Designing an antibody against a nuclear transport factor 2 family protein

The target is a nuclear transport factor 2 family protein, or possibly one domain of it. Its sequence is: MKTVEAARRWRDTWLRAWPAQDVDALRSLYGEHAVFRSHPFREPRLGPDGAAGYASWAFASEEAPAECRFAEPIVDGDRATCEYWAVVRSGGSEQTIAGVSVIHVDDEGLVAFQRDYWAVEVGRRDPSDDWGR

The binder is an antibody Fv with heavy and light variable domains. It starts as: VH: EVQLVESGGGLVQPGGSLRLSCATSGYSYVIDVMHWMRQAPGKGLEWVAGINSYRGSTSYADSVKGRFTISVDKSKNTLYLQMNSLRAEDTAVYYCARMPPGPFMIPTEDSGVWGQGTLVTVSS VL: DIQMTQSPSSLSASVGDRVTITCRASQDIFDDLNWYQQKPGKAPKLLIYYADTLASGVPSRFSGSGSGTDYTLTISSLQPEDFATYYCQQDESPPLTFGAGTKVEIK

This is the structural model for those sequences.
């Protein structure tokens, strides 16, 4: 599978699964030996079960379907990046997450590595007009 | 200011039942994720039950499974704990609580808030 | 179930002392660890979440550290109002579990 096709499948799955809290769909994106870094300075989660465990933990506090936007992936070799913009609700407040995932895909189109970088702010914010370009 | 206020505690015989309530105020939303905690006199903290009423999921400590039921009335923004088949070891102050937010969330003054508690005494 | 072993069970210290409390999980909890302060007759108050992040309104003399299974709460300069019992709690998976508590007494 070409890297661009795998990255689009990853993006489309996250776009649907995040609001739906579909942990099993997310689990299916990751290879057996995947390394999932949700935070650059924190311990990674390992394999499909590690990624699913992170998602399950993150979703446990969400009190409404997340409102997500994902940009077209940028691809270089077996790597891709994808910007996202999400509004989530927890604890009676909305918060806006602006982030990017860096993924490496294997020959079967599964994620071998994922590293996320993000900023968060209390309240609802729209992205700038140049977001995702 | 966000507040959680427990009520419904009291003295009950072993084998009896009580329903605890947790009223929430200061929120502009229905609150879907809540927990019950307890603390026996002179003892440490113990988690009792959790609910995410948006997802429709509940969880319970082994010591209360089958006897206690956690629920939310979204129209009243009120959390409940139905306690049946009460035992002496259920004697405790019961707190309702909110946990800190998930990994992408900034905590606010209402993150990790607990009520002041309601005492349940199970004694013959 | 994830067991939380907290130490010491109690300690006495003077105002201005550096105080350290430890918490060990029976398995990796991926920094999903909270610290609470409880004063006599009061409900617990969140101090630290996600192992090292200070809750809103908590004085900067409180800090958290650790990863994996080993976590630490530090009070850099103990104040008279810090007399309390401190609890760690894992939030990785249900059942949510607490350490047994550490009672801090001011000399």

The site includes a helix bearing W57 and S61, loops bearing R42 to R45, E63 and G91, and strands bearing Q95, I97 and V122. Numbering runs sequentially along each chain. Binder residues are marked heavy or light, and unmarked residues belong to the target. All structures and binding effects here are inferred by computation, not observed. Each step edits the current lead, initially the starting design, and is compared with it.

Heavy D110, in CDR-H3, only grazes target G91. Suppose someone swaps in heavy D110E. Would that be an upgrade for binding?

Result: Yes, a predicted upgrade, and this becomes the current lead. The glutamate rests against target G92, and the heavy G102 backbone gains a hydrogen bond to S90, although light D32 loses its bond to W57. The charge is unchanged, so the benefit probably comes from longer reach toward this target loop.

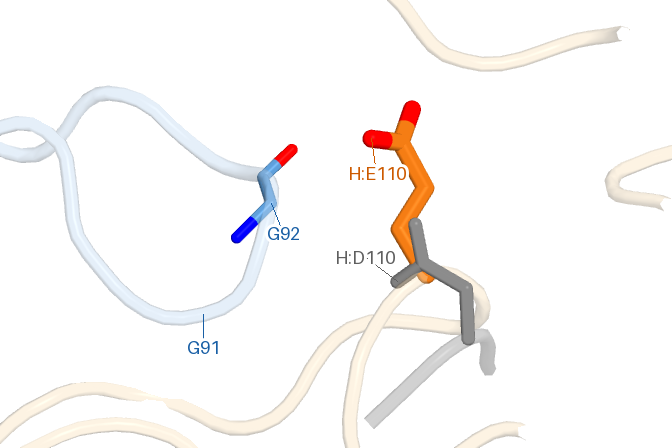
Heavy D110E near target G91 and G92, with the old side chain gray, the new one orange and target residues blue. These views use one predicted model apiece and draw its polar contacts as dashes; the text follows the consensus of the predictions, so the two can differ.

Heavy S111, also in CDR-H3, hydrogen bonds to the backbone of target G91. Can you tell whether heavy S111N affects binding?

Result: It seems to: predicted binding weakens sharply, and the edit is dropped. No reliable bound arrangement emerges, so there are no new contacts to read. Possibly the space beside G91 fits a small serine but not a bulkier amide.

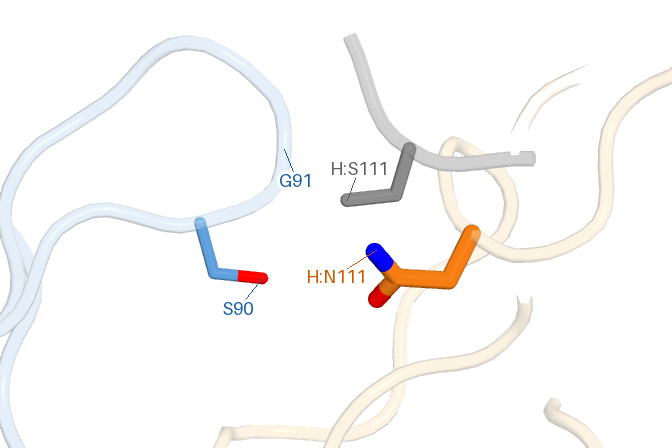
Heavy S111N near target S90 and G91.

Heavy V33 in CDR-H1 contacts target E63 and bonds to it through its backbone. Heavy N52 in CDR-H2 brushes F59, A60 and E62, while light D31 in CDR-L1 forms a salt bridge with R42. Does a variant with heavy V33T, heavy N52F and light D31N hold the target more tightly?

Result: Seemingly not; its predicted grip stays similar, and the current lead stands. The threonine touches S61 and hydrogen bonds to E63, and the phenylalanine leans on A60. The asparagine gives up the salt bridge. Gains and losses may cancel, but the individual effects cannot be separated.

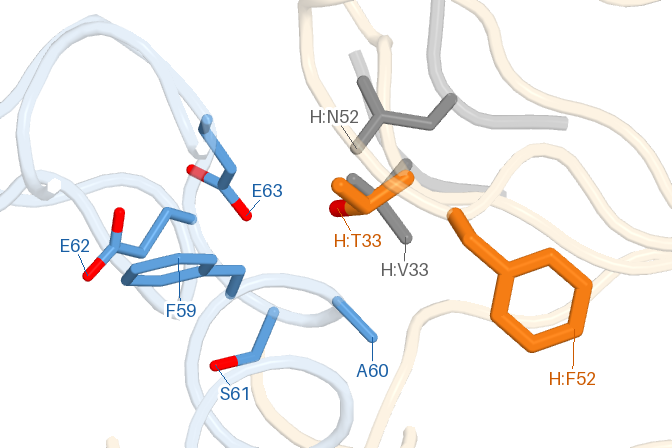
Heavy V33T and heavy N52F beside target F59 through E63.

Heavy D32 in CDR-H1 touches target E63 and pairs with R89. Heavy I106 in CDR-H3 lies along V120, E121 and V122, its backbone bonded to Q95. Light D31 still pairs with R42. Do heavy D32E, heavy I106V and light D31F together reduce the binder's hold?

Result: No, the predicted hold is essentially unaffected, and none is kept. The glutamate stays against E63 without the R89 salt bridge. The shorter valine loses only E121, and the phenylalanine lies against R42. Neither lost salt bridge appears indispensable.

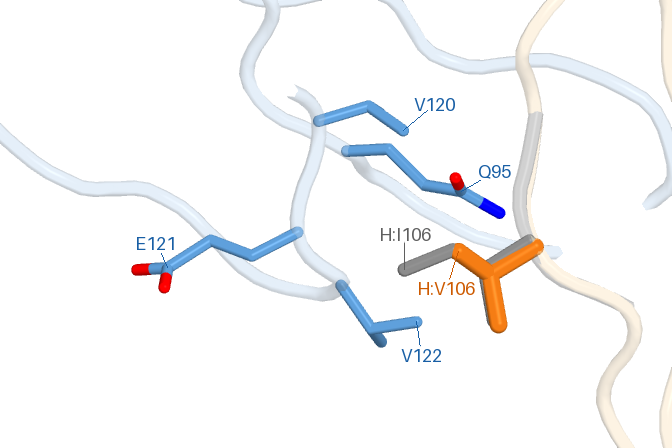
Heavy I106V near target Q95, V120, E121 and V122.

Light D32, in CDR-L1, forms a salt bridge with target R45 and sits against W57. Would swapping in light D32N be an upgrade?

Result: Yes, a large predicted upgrade, and it joins heavy D110E in the current lead. The asparagine gives up the salt bridge but hydrogen bonds to W57 while staying against it. Burying a charge beside a tryptophan can be costly, and this part of the light chain is already rich in acids. A neutral amide of similar shape probably eases both problems.

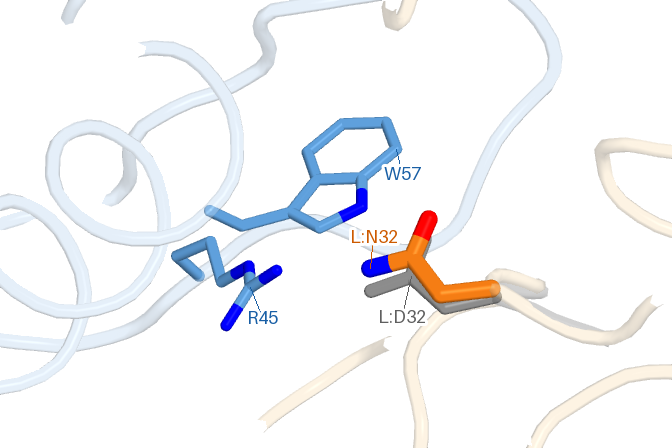
Light D32N near target R45 and W57.

Heavy Y54 in CDR-H2 covers target E63, A64 and P65 and hydrogen bonds to the P19 backbone. Heavy S111 now only skims G91, and light D28 in CDR-L1 sits near the similarly charged E43. Do heavy Y54N, heavy S111V and light D28Y together affect binding?

Result: They seem to: predicted binding weakens, so the set is discarded. The asparagine no longer reaches P19 or P65, the valine makes no lasting target contact, and the tyrosine hardly meets E43. Losing the broad ring of heavy Y54 or enlarging heavy S111 could be responsible, but neither is isolated here.

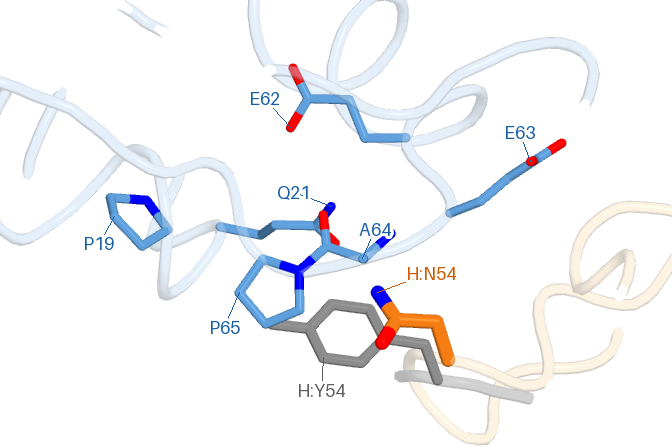
Heavy Y54N near target P19, Q21 and E62 through P65.

Heavy P101, in CDR-H3, makes only glancing contact with target S90 and G91. Does the heavy P101H variant hold on more tightly?

Result: Seemingly not; its modelled grip is about the same, and the edit is set aside. The histidine merely brushes S90. Heavy D32 and heavy V33 gain backbone bonds to E63, while the R89 salt bridge and the heavy G102 bond to S90 disappear. The ring seems to be accommodated without finding a useful partner.

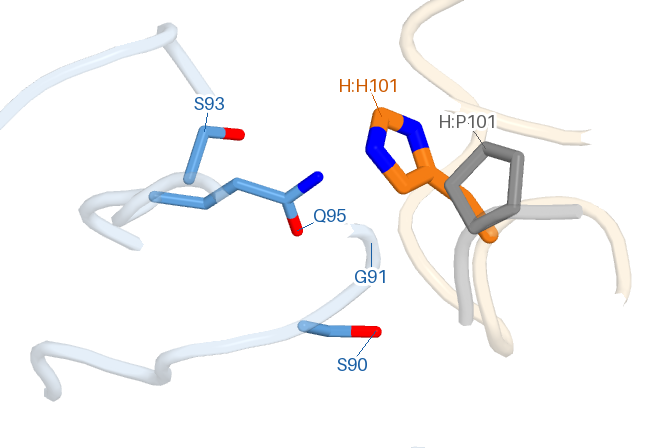
Heavy P101H near target S90, G91, S93 and Q95.

Light F30 in CDR-L1 rests on target E43 and R45. Light D91 in CDR-L3 lightly touches W57, as heavy S111 does G91. Do heavy S111T, light F30I and light D91W together reduce the hold?

Result: Yes, the predicted hold is greatly reduced, and the current lead stays. The binder shifts position, putting the isoleucine against G53 and leaving the threonine and tryptophan without stable target contacts. Heavy Y29 loses R89 and E94. No single edit can be blamed, though the outcome again fits a lack of room at heavy S111.

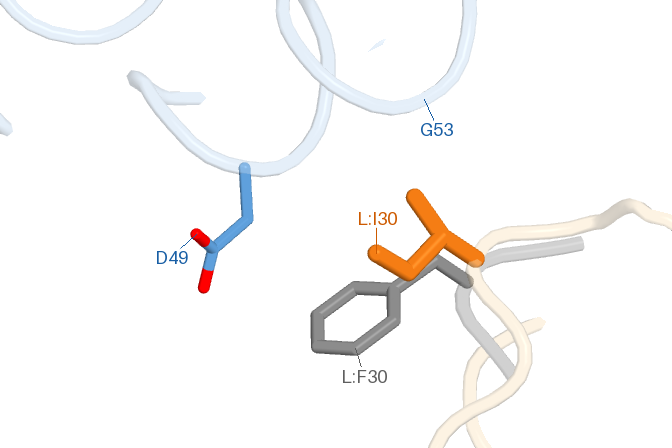
Light F30I near target D49 and G53, with the old binder superimposed on the new pose.

Heavy T108, in CDR-H3, lies against target V122. Suppose heavy T108V goes in. Is that an upgrade?

Result: No, a predicted downgrade, so threonine stays. The valine fails to keep the V122 contact, heavy I106 loses its backbone bond to Q95, and heavy E110 leaves G92. Since threonine and valine are nearly the same shape, the hydroxyl may help hold the loop in place.

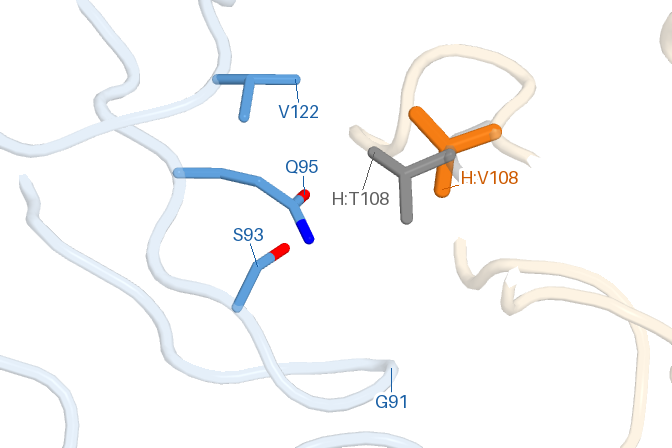
Heavy T108V near target G91, S93, Q95 and V122.

Heavy P101 still sits at the fringe of target S90 and G91. Can you tell whether heavy P101L affects binding?

Result: It doesn't appear to in the prediction, and the edit is not kept. Leucine makes fuller contact with both residues, but the backbone bonds from heavy G102 to S90 and from heavy I106 to Q95 vanish. The added packing may simply offset those losses.

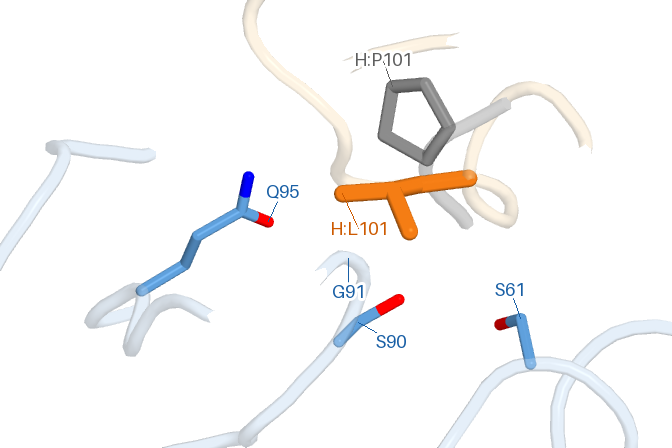
Heavy P101L near target S61, S90, G91 and Q95.

Light Y50, in CDR-L2, touches target R42 and W57 and bonds to R42 through its backbone. Does the light Y50F variant grip more tightly?

Result: Seemingly not; the computed grip stays similar, and tyrosine remains. Phenylalanine loses W57 but keeps both interactions with R42. This suggests that the hydroxyl contributes little.

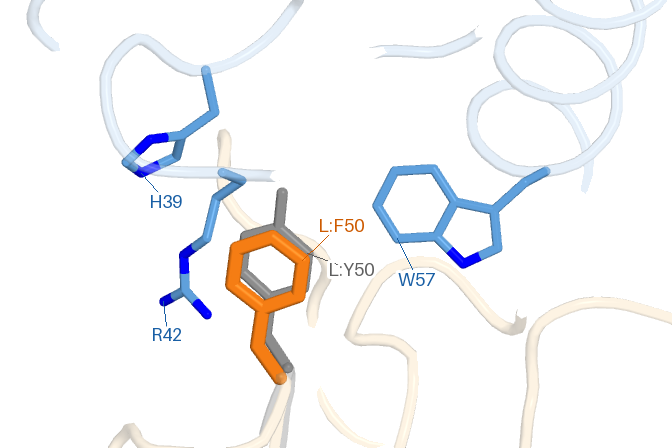
Light Y50F near target H39, R42 and W57.

Heavy Y54 spans target P19 and E63 through P65, heavy P101 skirts S90 and G91, and light F30 covers E43 and R45. Do heavy Y54H, heavy P101L and light F30L together reduce the hold?

Result: Yes, the predicted hold is much reduced, and the set is rejected. The complex cannot be modelled with confidence, so contacts offer no explanation. Because heavy P101L alone is neutral, suspicion falls on replacing the large aromatic side chains, or on the combination.

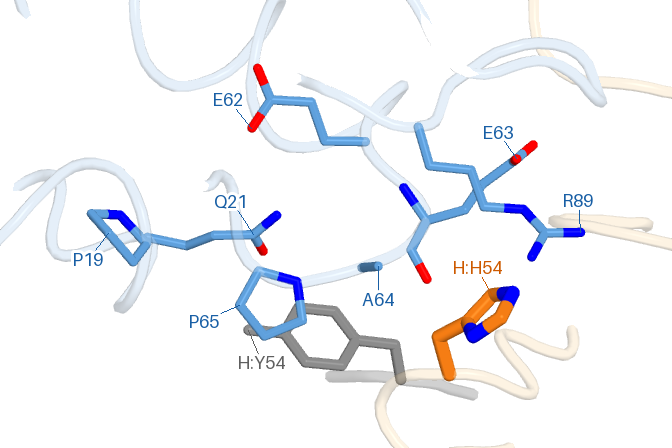
Heavy Y54H near target P19, Q21, E62 through P65 and R89.

Light D31 retains its salt bridge with target R42. Would light D31Y be an upgrade?

Result: No, the prediction is more of a wash, and the current lead is unchanged. Tyrosine lies against R42 and E43 and hydrogen bonds to the E43 backbone, while light F30 loses touch with E43. Packing apparently can stand in for charge pairing here.

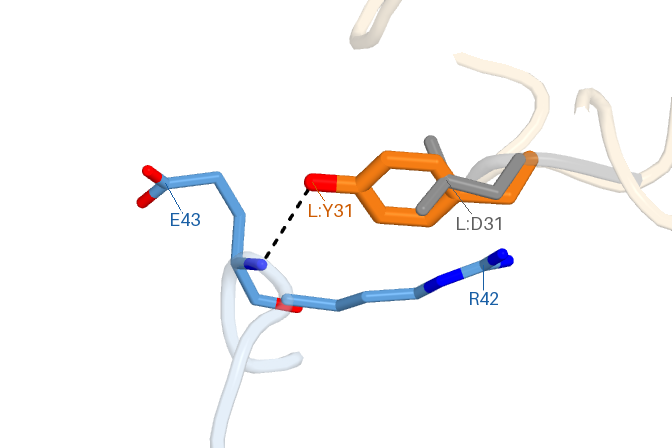
Light D31Y near target R42 and E43.

Heavy D32 touches target E63 and pairs with R89, and heavy P101 grazes S90 and G91. Heavy M105 in CDR-H3 nestles among V88, S90, Q95 and I97. Do heavy D32L, heavy P101H and heavy M105I together affect binding?

Result: They seem to: predicted binding improves, and all are kept. The histidine now lies against W57 and S61, hydrogen bonding to the side chain and backbone of W57. The leucine contacts E63, which no longer faces a like charge at that position, and the isoleucine has no consistent target contact. Heavy S28 and heavy Y29 gain backbone bonds to G92, while heavy R98 loses its salt bridge with E63. Heavy P101H alone is neutral, so the gain probably depends on one or both companion edits, perhaps through rearranged loops.

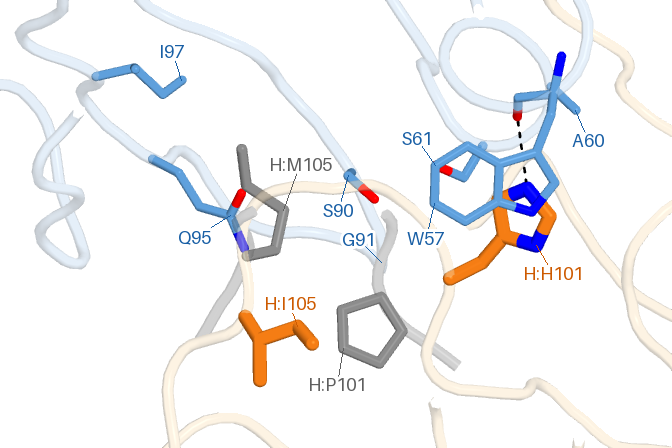
Heavy P101H and heavy M105I near target W57, S61, S90, G91, Q95 and I97.

This last lead is the best design overall and is predicted to bind far better than the start. It carries heavy D32L, heavy P101H, heavy M105I, heavy D110E and light D32N: VH: EVQLVESGGGLVQPGGSLRLSCATSGYSYVILVMHWMRQAPGKGLEWVAGINSYRGSTSYADSVKGRFTISVDKSKNTLYLQMNSLRAEDTAVYYCARMPHGPFIIPTEESGVWGQGTLVTVSS VL: DIQMTQSPSSLSASVGDRVTITCRASQDIFDNLNWYQQKPGKAPKLLIYYADTLASGVPSRFSGSGSGTDYTLTISSLQPEDFATYYCQQDESPPLTFGAGTKVEIK

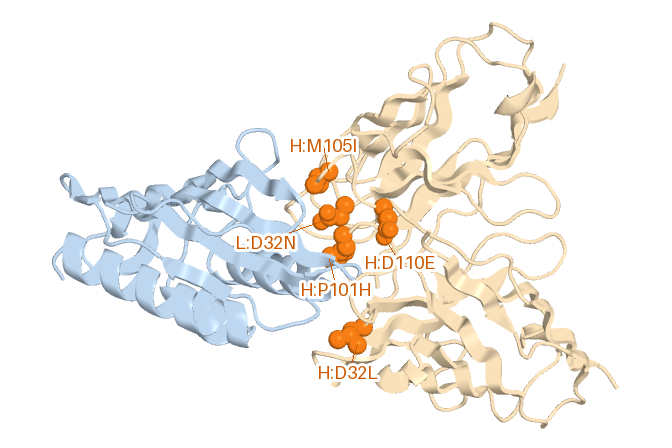
The final complex, with the target pale blue, the binder pale orange and side chains that differ from the start as orange spheres.

The predictions favor surrounding target W57 with uncharged hydrogen-bonding partners: asparagine at light 32 and, alongside its companion edits, histidine at heavy 101. They favor glutamate over aspartate at heavy 110, near the G91 and G92 loop that heavy Y29 also grips. The final model places hydrophobic heavy F104 against W18, I97 and W118, and heavy I106 along V120 to V122. Acidic light D52 and light E92 pair with R42 and R45, although of these four positions only heavy 106 is varied.

The predictions also favor keeping the small serine at heavy 111 and the hydroxyl-bearing threonine at heavy 108. Large aromatics look safest at heavy 54 and light 30, though that evidence comes only from combined edits. Light 31 tolerates varied side chains, and light 50 accepts either tyrosine or phenylalanine. Avoid enlarging heavy 111, and avoid preserving a salt bridge for its own sake: the edit with the largest predicted gain gives one up.